# Substitutions in a nanobody against an anti-anti-sigma factor

The target is an anti-anti-sigma factor from Gammaproteobacteria.

Target sequence: MSIQASMSADSQILTINVKGRFDFGSHQEFRSAYERSGLTPRQYVVDLHETDYIDSSALGMLLLLRDHAGGDSADIRIVHCNPDVRKVLSISNFEQLFSIE

Starting nanobody, numbered sequentially along the chain: EVQLVESGGGLVQPGGSLTLSCAASGFIDNILRIAWYRQAPGKKRELVAGVIPGDILDYMDSVKGRFTISRDNAKNSVYLQMNSLRAEDTAVYYCAAYFLRGGLKSYWGQGTLVTVSS

All structures and binding outcomes described here are computed predictions, not measurements.

## 1. Tyr59→Asn

Tyr59, in the binder's CDR2, has no lasting contact with the target. The asparagine mutant ranks worse than the starting design, which remains the reference for comparison. The mutant cannot be placed on the target with confidence, so contacts do not explain the result.

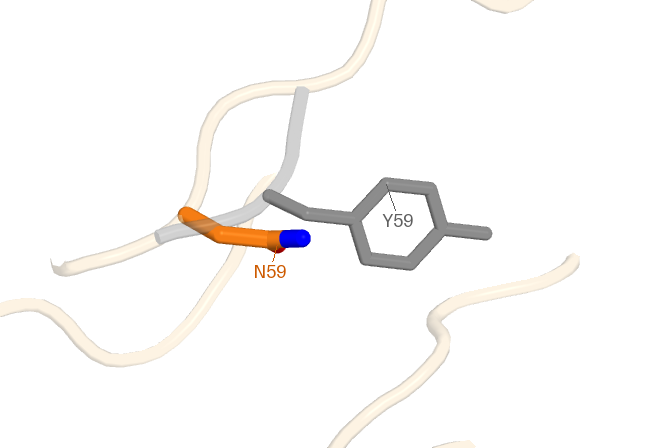
Tyr59→Asn, with the old side chain gray and the new one orange; target residues, blue in the close-ups, are too distant to appear here. In every panel, a dashed line is a polar contact in that particular model; the text follows the consensus of the predictions, so the two can differ.

## 2. Asp29→Ser

Asp29 lies in CDR1 and makes no consistent contact with the target. With serine here the design ranks far better, and it becomes the reference.

Ser29 does not engage the target either. Elsewhere, binder Ile52 loses its contact with target Leu64, binder Pro53 its backbone hydrogen bond to target Ser57, and binder Asp58 its salt bridge with target Arg31. These losses do not explain the gain, which may come from removing a charge or changing the loop's preferred shape.

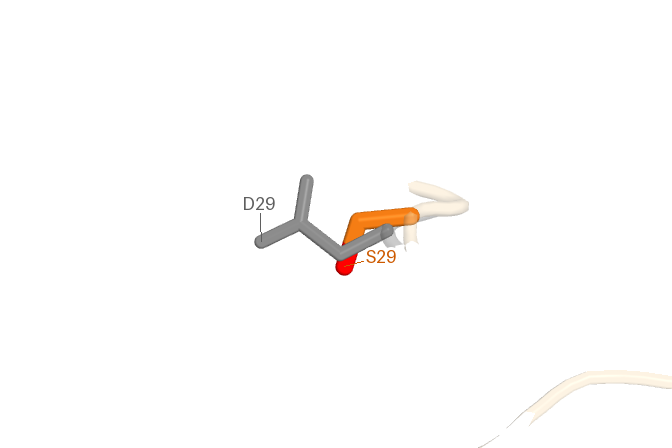
Asp29→Ser, with no target residue near enough to be drawn.

## 3. Asp58→Gly

In the new reference, Asp58 of CDR2 rests against target Leu64. Glycine is expected to hurt greatly and is not kept. No reliable binding arrangement emerges for this mutant. Removing the side chain may both reduce packing and loosen the backbone.

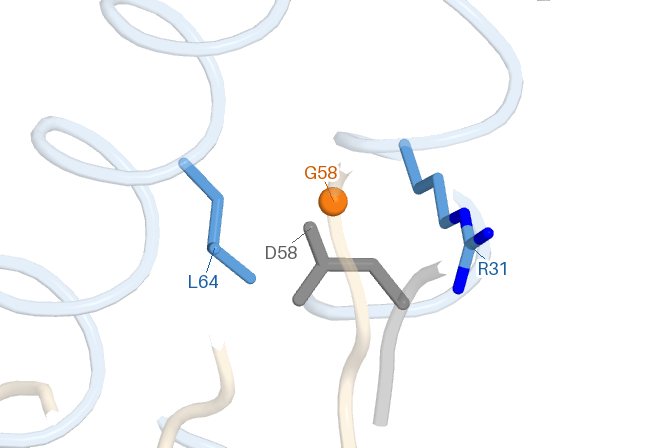
Asp58→Gly beside target Arg31 and Leu64.

## 4. Asp58→Tyr

The same aspartate, lying against target Leu64, is exchanged for a large aromatic residue. This mutant ranks far worse, and the reference stands.

Tyr58 still touches target Leu64. Binder Ile52 and Pro53 recover their lost contacts, and binder Arg33 gains a hydrogen bond to the backbone of target Leu63. Nothing in these added contacts accounts for the drop.

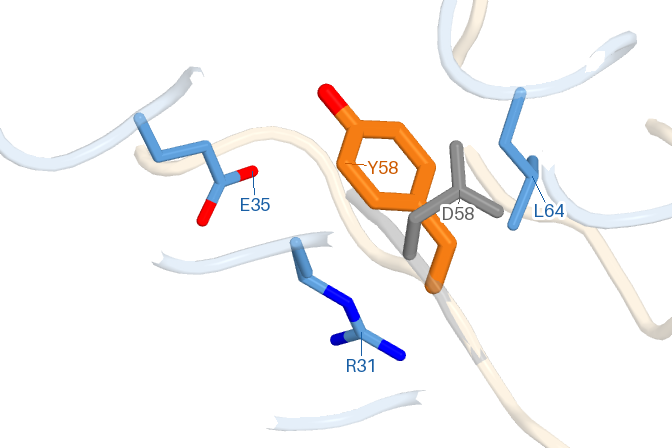
Asp58→Tyr with target Arg31, Glu35 and Leu64.

## 5. Leu104→Ile

Leu104, in CDR3, sits against target Phe94 and Leu97 and forms a backbone-to-backbone hydrogen bond with target Ser92. Its isomer isoleucine ranks better and is carried forward alongside Ser29.

Ile104 keeps these interactions and also reaches target Leu63. Isoleucine branches nearer the backbone than leucine does, a shape that may suit both this hydrophobic patch and the backbone pairing.

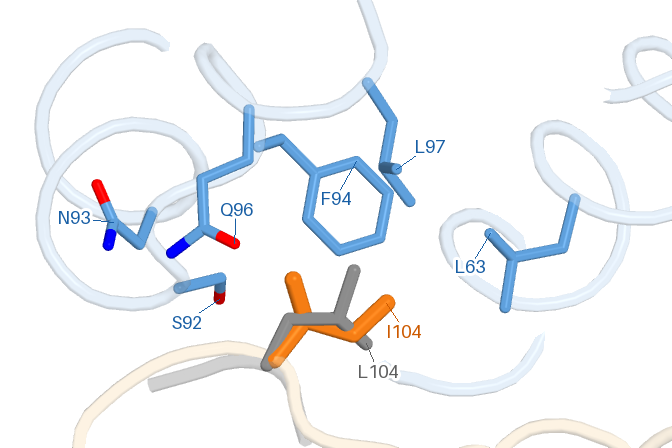
Leu104→Ile among target Leu63, Ser92, Phe94 and Leu97.

## 6. Arg33→Leu

Arg33 of CDR1 lies across target Leu63 and Leu64 and forms a salt bridge with target Asp67. The substitution to leucine is expected to help, and it joins Ser29 and Ile104 in the reference.

Leu33 gives up the salt bridge but still meets both target leucines, suggesting that a nonpolar side chain serves this helix face better than a charged one. Binder Pro53 gains packing with target Ser56 and a backbone hydrogen bond to target Ser57, and binder Asp58 now hydrogen-bonds to target His27. A backbone hydrogen bond from binder Leu57 to target Arg31 is lost.

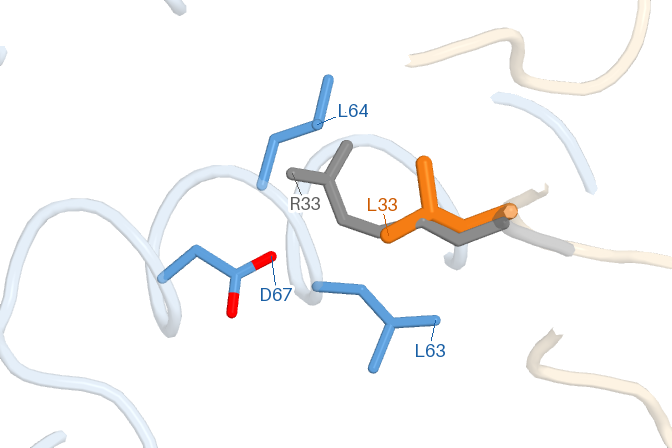
Arg33→Leu facing target Leu63, Leu64 and Asp67.

## 7. Ile104→Met

In the current reference, binder Ile104 touches target Phe94 and Leu97 and pairs with the backbone of target Ser92. Methionine ranks worse, so isoleucine stays.

Met104 preserves these contacts and adds target Leu63, so reaching that residue is not sufficient. Isoleucine's advantage over both leucine and methionine more likely lies in its restrained, β-branched shape.

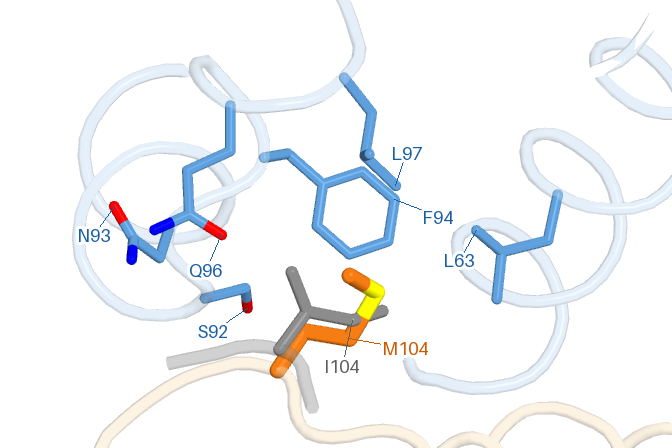
Ile104→Met among target Leu63, Ser92, Phe94 and Leu97.

## 8. Gly103→Leu

Gly103 in CDR3 only grazes target Ile91, Ser92 and Asn93. Placing leucine here gives a mutant that ranks far worse and is set aside.

Leu103 settles against target Asn93, and distant contacts rearrange. CDR2 gains contacts with target Phe24 and Ser57, while binder Leu32, Leu47 and Ile52 leave target Ser56, Asp67 and Met61, respectively. The loop may need glycine's small size or backbone freedom to seat the binder well.

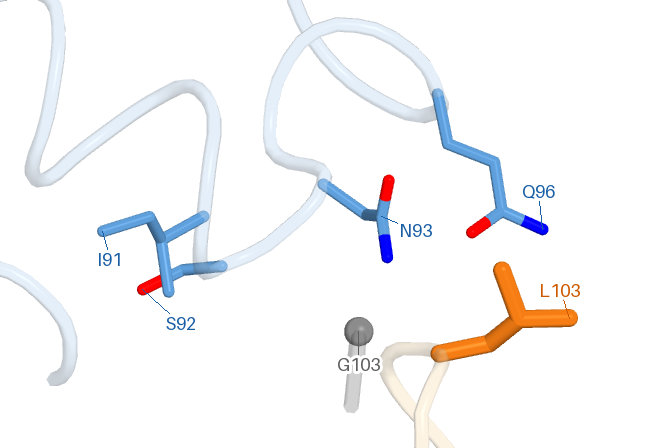
Gly103→Leu near target Ile91, Ser92, Asn93 and Gln96.

## 9. Ile52→Leu

Ile52 of CDR2 covers Gly60, Met61 and Leu64 on a target helix. Leucine is expected to hurt, and the reference is unchanged.

Leu52 retains target Gly60 and Leu64 but loses Met61. A glycine leaves a shallow hollow on a helix surface, and isoleucine's branching probably fits this one more closely.

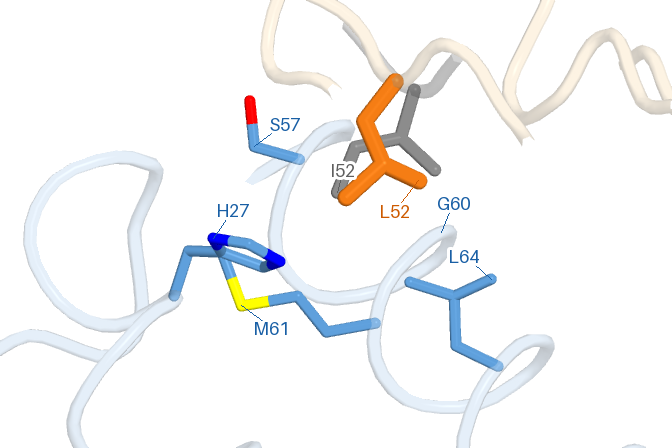
Ile52→Leu opposite target Gly60, Met61 and Leu64.

## 10. Asp58→Tyr

This substitution now falls in a reference carrying Leu33 and Ile104. Here binder Asp58 touches target Arg31 and Leu64, with a salt bridge to the arginine and a hydrogen bond to target His27. The mutant ranks about the same and is not adopted.

Tyr58 loses both polar interactions but still lies against target Arg31 and Leu64, where its ring may compensate. Since the same substitution ranks far worse in mutant 4, its effect appears to depend on the rest of the binder.

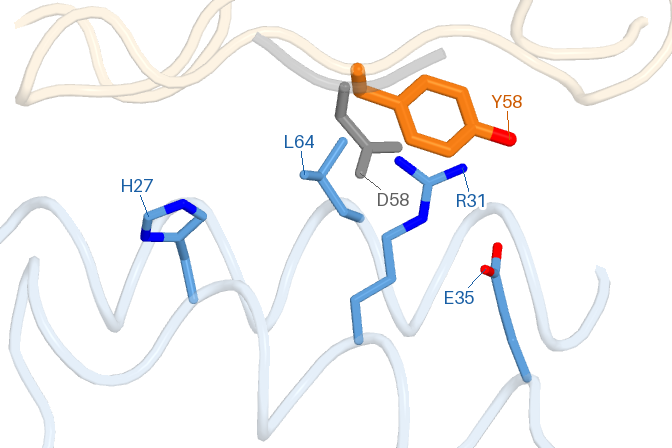
Asp58→Tyr with target His27, Arg31, Glu35 and Leu64.

## 11. Pro53→Leu

Pro53 in CDR2 nestles against target Ser56 and Ser57, and its backbone hydrogen-bonds to the latter. The leucine mutant ranks far worse, so proline is retained.

Leu53 keeps only the contact with target Ser56. Binder Leu32 and Leu33 both lose target Leu63, Leu32 trades target Phe94 for Gly60, and framework Leu47 picks up target Arg31. Proline's compact, rigid ring may allow the neighboring CDR1 to settle on its hydrophobic patch.

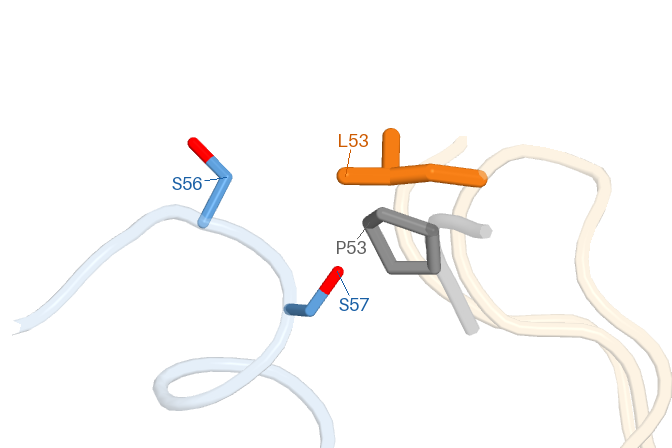
Pro53→Leu beside target Ser56 and Ser57.

## 12. Leu100→Phe

Leu100 of CDR3 leans on target Ser92. Phenylalanine is expected to hurt substantially and is not carried forward. Phe100 touches the same serine, so the contacts offer no explanation, although a broad, flat ring may be harder to accommodate.

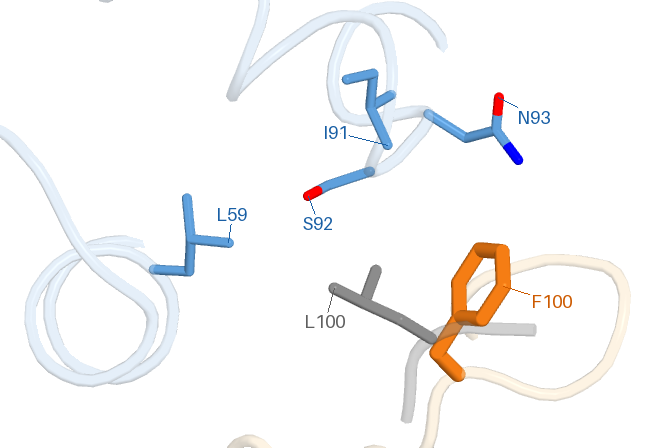
Leu100→Phe near target Leu59, Ile91, Ser92 and Asn93.

## 13. Gly102→Trp

Gly102, in CDR3, makes only glancing contact with target Ile91. With tryptophan the design ranks far worse, and glycine stays.

Despite its size, Trp102 merely brushes target Asn93. The binder shifts on the target, gaining and losing the same distant contacts as with Gly103→Leu. The shared pattern suggests that bulk at either glycine disturbs how the whole binder sits.

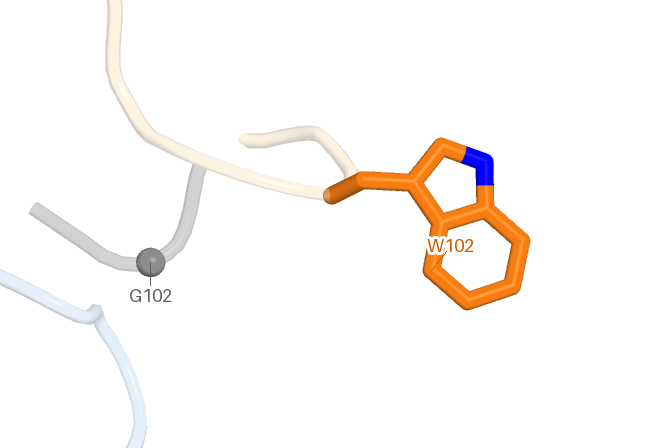
Gly102→Trp, with the reference binder superimposed on the mutant's pose and no target residue near enough to be drawn.

## 14. Ile56→Gln

Ile56 in CDR2 contacts target Phe24 and His27. Glutamine ranks worse, leaving the reference as it is.

Gln56 holds on to target His27 but not Phe24, and binder Ile52 loses target Met61. A polar amide is probably a poorer partner for these rings than a branched hydrocarbon.

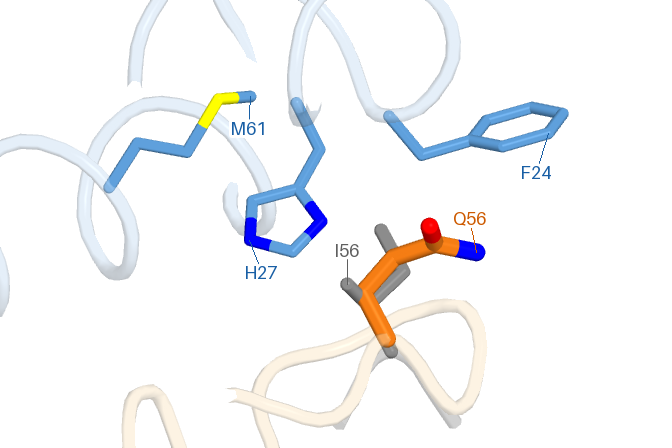
Ile56→Gln with target Phe24, His27 and Met61.

## 15. Tyr98→Phe

Tyr98 of CDR3 packs against target Leu63, and phenylalanine removes its hydroxyl group. The mutant ranks far worse and is not kept.

Phe98 scarcely reaches target Leu63. The hydroxyl has no predicted hydrogen bond to the target, so it may instead position the ring or support the binder's own loop. The contacts alone do not explain so large an effect.

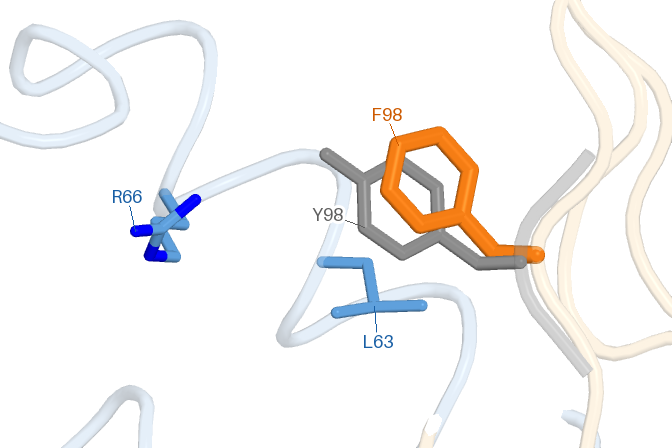
Tyr98→Phe beside target Leu63 and Arg66.

## 16. Ile52→Met

Binder Ile52, which meets target Gly60, Met61 and Leu64, is replaced by an unbranched side chain. Methionine is expected to hurt greatly, so isoleucine remains.

Met52 touches the same target residues. Together with the leucine mutant, this suggests that the position depends on isoleucine's shape and limited flexibility as well as its hydrophobicity.

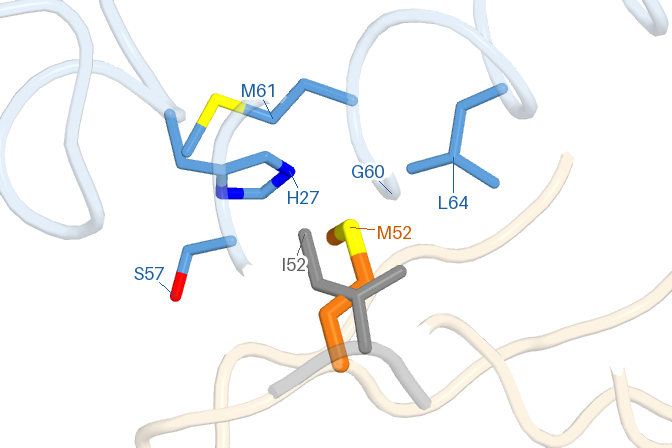
Ile52→Met opposite target Gly60, Met61 and Leu64.

## 17. Ile56→Glu

This substitution puts a negative charge where binder Ile56 meets target Phe24 and His27. It ranks worse, and the reference holds.

Glu56 touches both residues and hydrogen-bonds to the histidine. However, binder Asp58 loses its own bond to that histidine, framework Asp61 loses a salt bridge with target Arg31, and binder Ile52 leaves target Met61. As with glutamine, a polar group here seems to unsettle nearby packing.

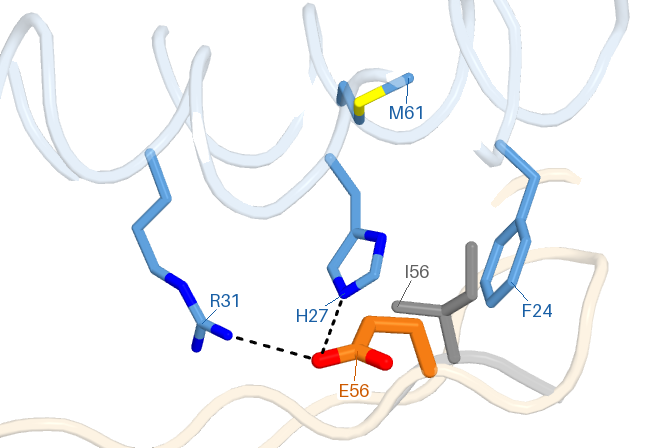
Ile56→Glu with target Phe24, His27, Arg31 and Met61.

## 18. Gly54→Ser

Gly54 in CDR2 lightly touches target Ser57. Serine leaves the ranking essentially unchanged and is not adopted.

Ser54 contacts target Phe24 and hydrogen-bonds to target Ser57. A small side chain appears to fit, but the cost of shedding water or adjusting the backbone may cancel the benefit.

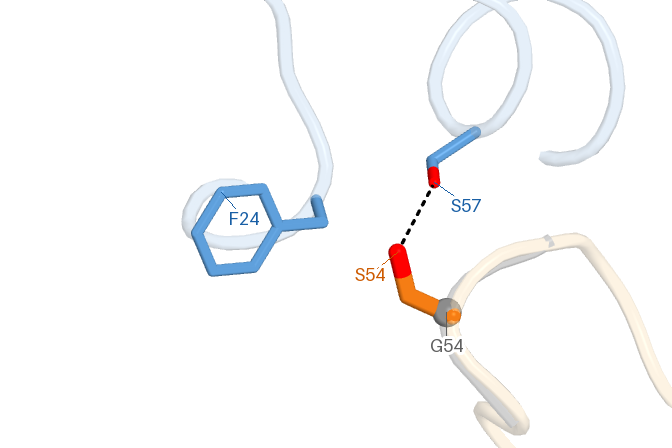
Gly54→Ser beside target Phe24 and Ser57.

## The resulting design and the target's preferences

The best design in the series is mutant 6, which carries Asp29→Ser + Arg33→Leu + Leu104→Ile. It ranks far better than the starting nanobody, and its interface is predicted with confidence.

Final sequence: EVQLVESGGGLVQPGGSLTLSCAASGFISNILLIAWYRQAPGKKRELVAGVIPGDILDYMDSVKGRFTISRDNAKNSVYLQMNSLRAEDTAVYYCAAYFLRGGIKSYWGQGTLVTVSS

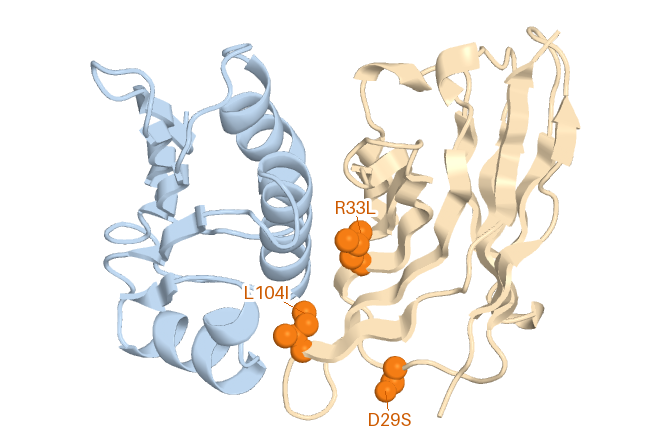
The whole final complex, with the target pale blue, the binder pale orange and the side chains that differ from the start shown as orange spheres.

The predictions favor a closely fitted hydrophobic center over the target helix that carries Leu59, Gly60, Met61, Leu63 and Leu64. The binder supplies it through Leu32, Leu33, Ile52 and Tyr98, with leucine preferred to arginine at 33 and tyrosine to phenylalanine at 98. On one flank, binder Ile56 covers target Phe24 and His27. On the other, binder Ile104 meets target Phe94 and Leu97 and pairs with the backbone of target Ser92. At both 52 and 104, isoleucine is favored over leucine and methionine.

Polar contacts border this center. Framework Tyr37 hydrogen-bonds to target Asp67, and binder Asp58 and Asp61 form salt bridges with target Arg31. Of these binder positions only 58 is varied, and aspartate is the safest choice there, although tyrosine matches it in the final background. In the binder's loops, the predictions favor serine over aspartate at 29, proline at 53 and glycine at 102 and 103, while 54 accepts glycine or serine.

The substitutions expected to weaken binding include bulky residues at the CDR3 glycines, phenylalanine at 100, glutamine or glutamate at 56, glycine at 58 and asparagine at 59. Against this target, side-chain shape and loop geometry appear to be better guides to predicted binding than an extra hydrogen bond or salt bridge.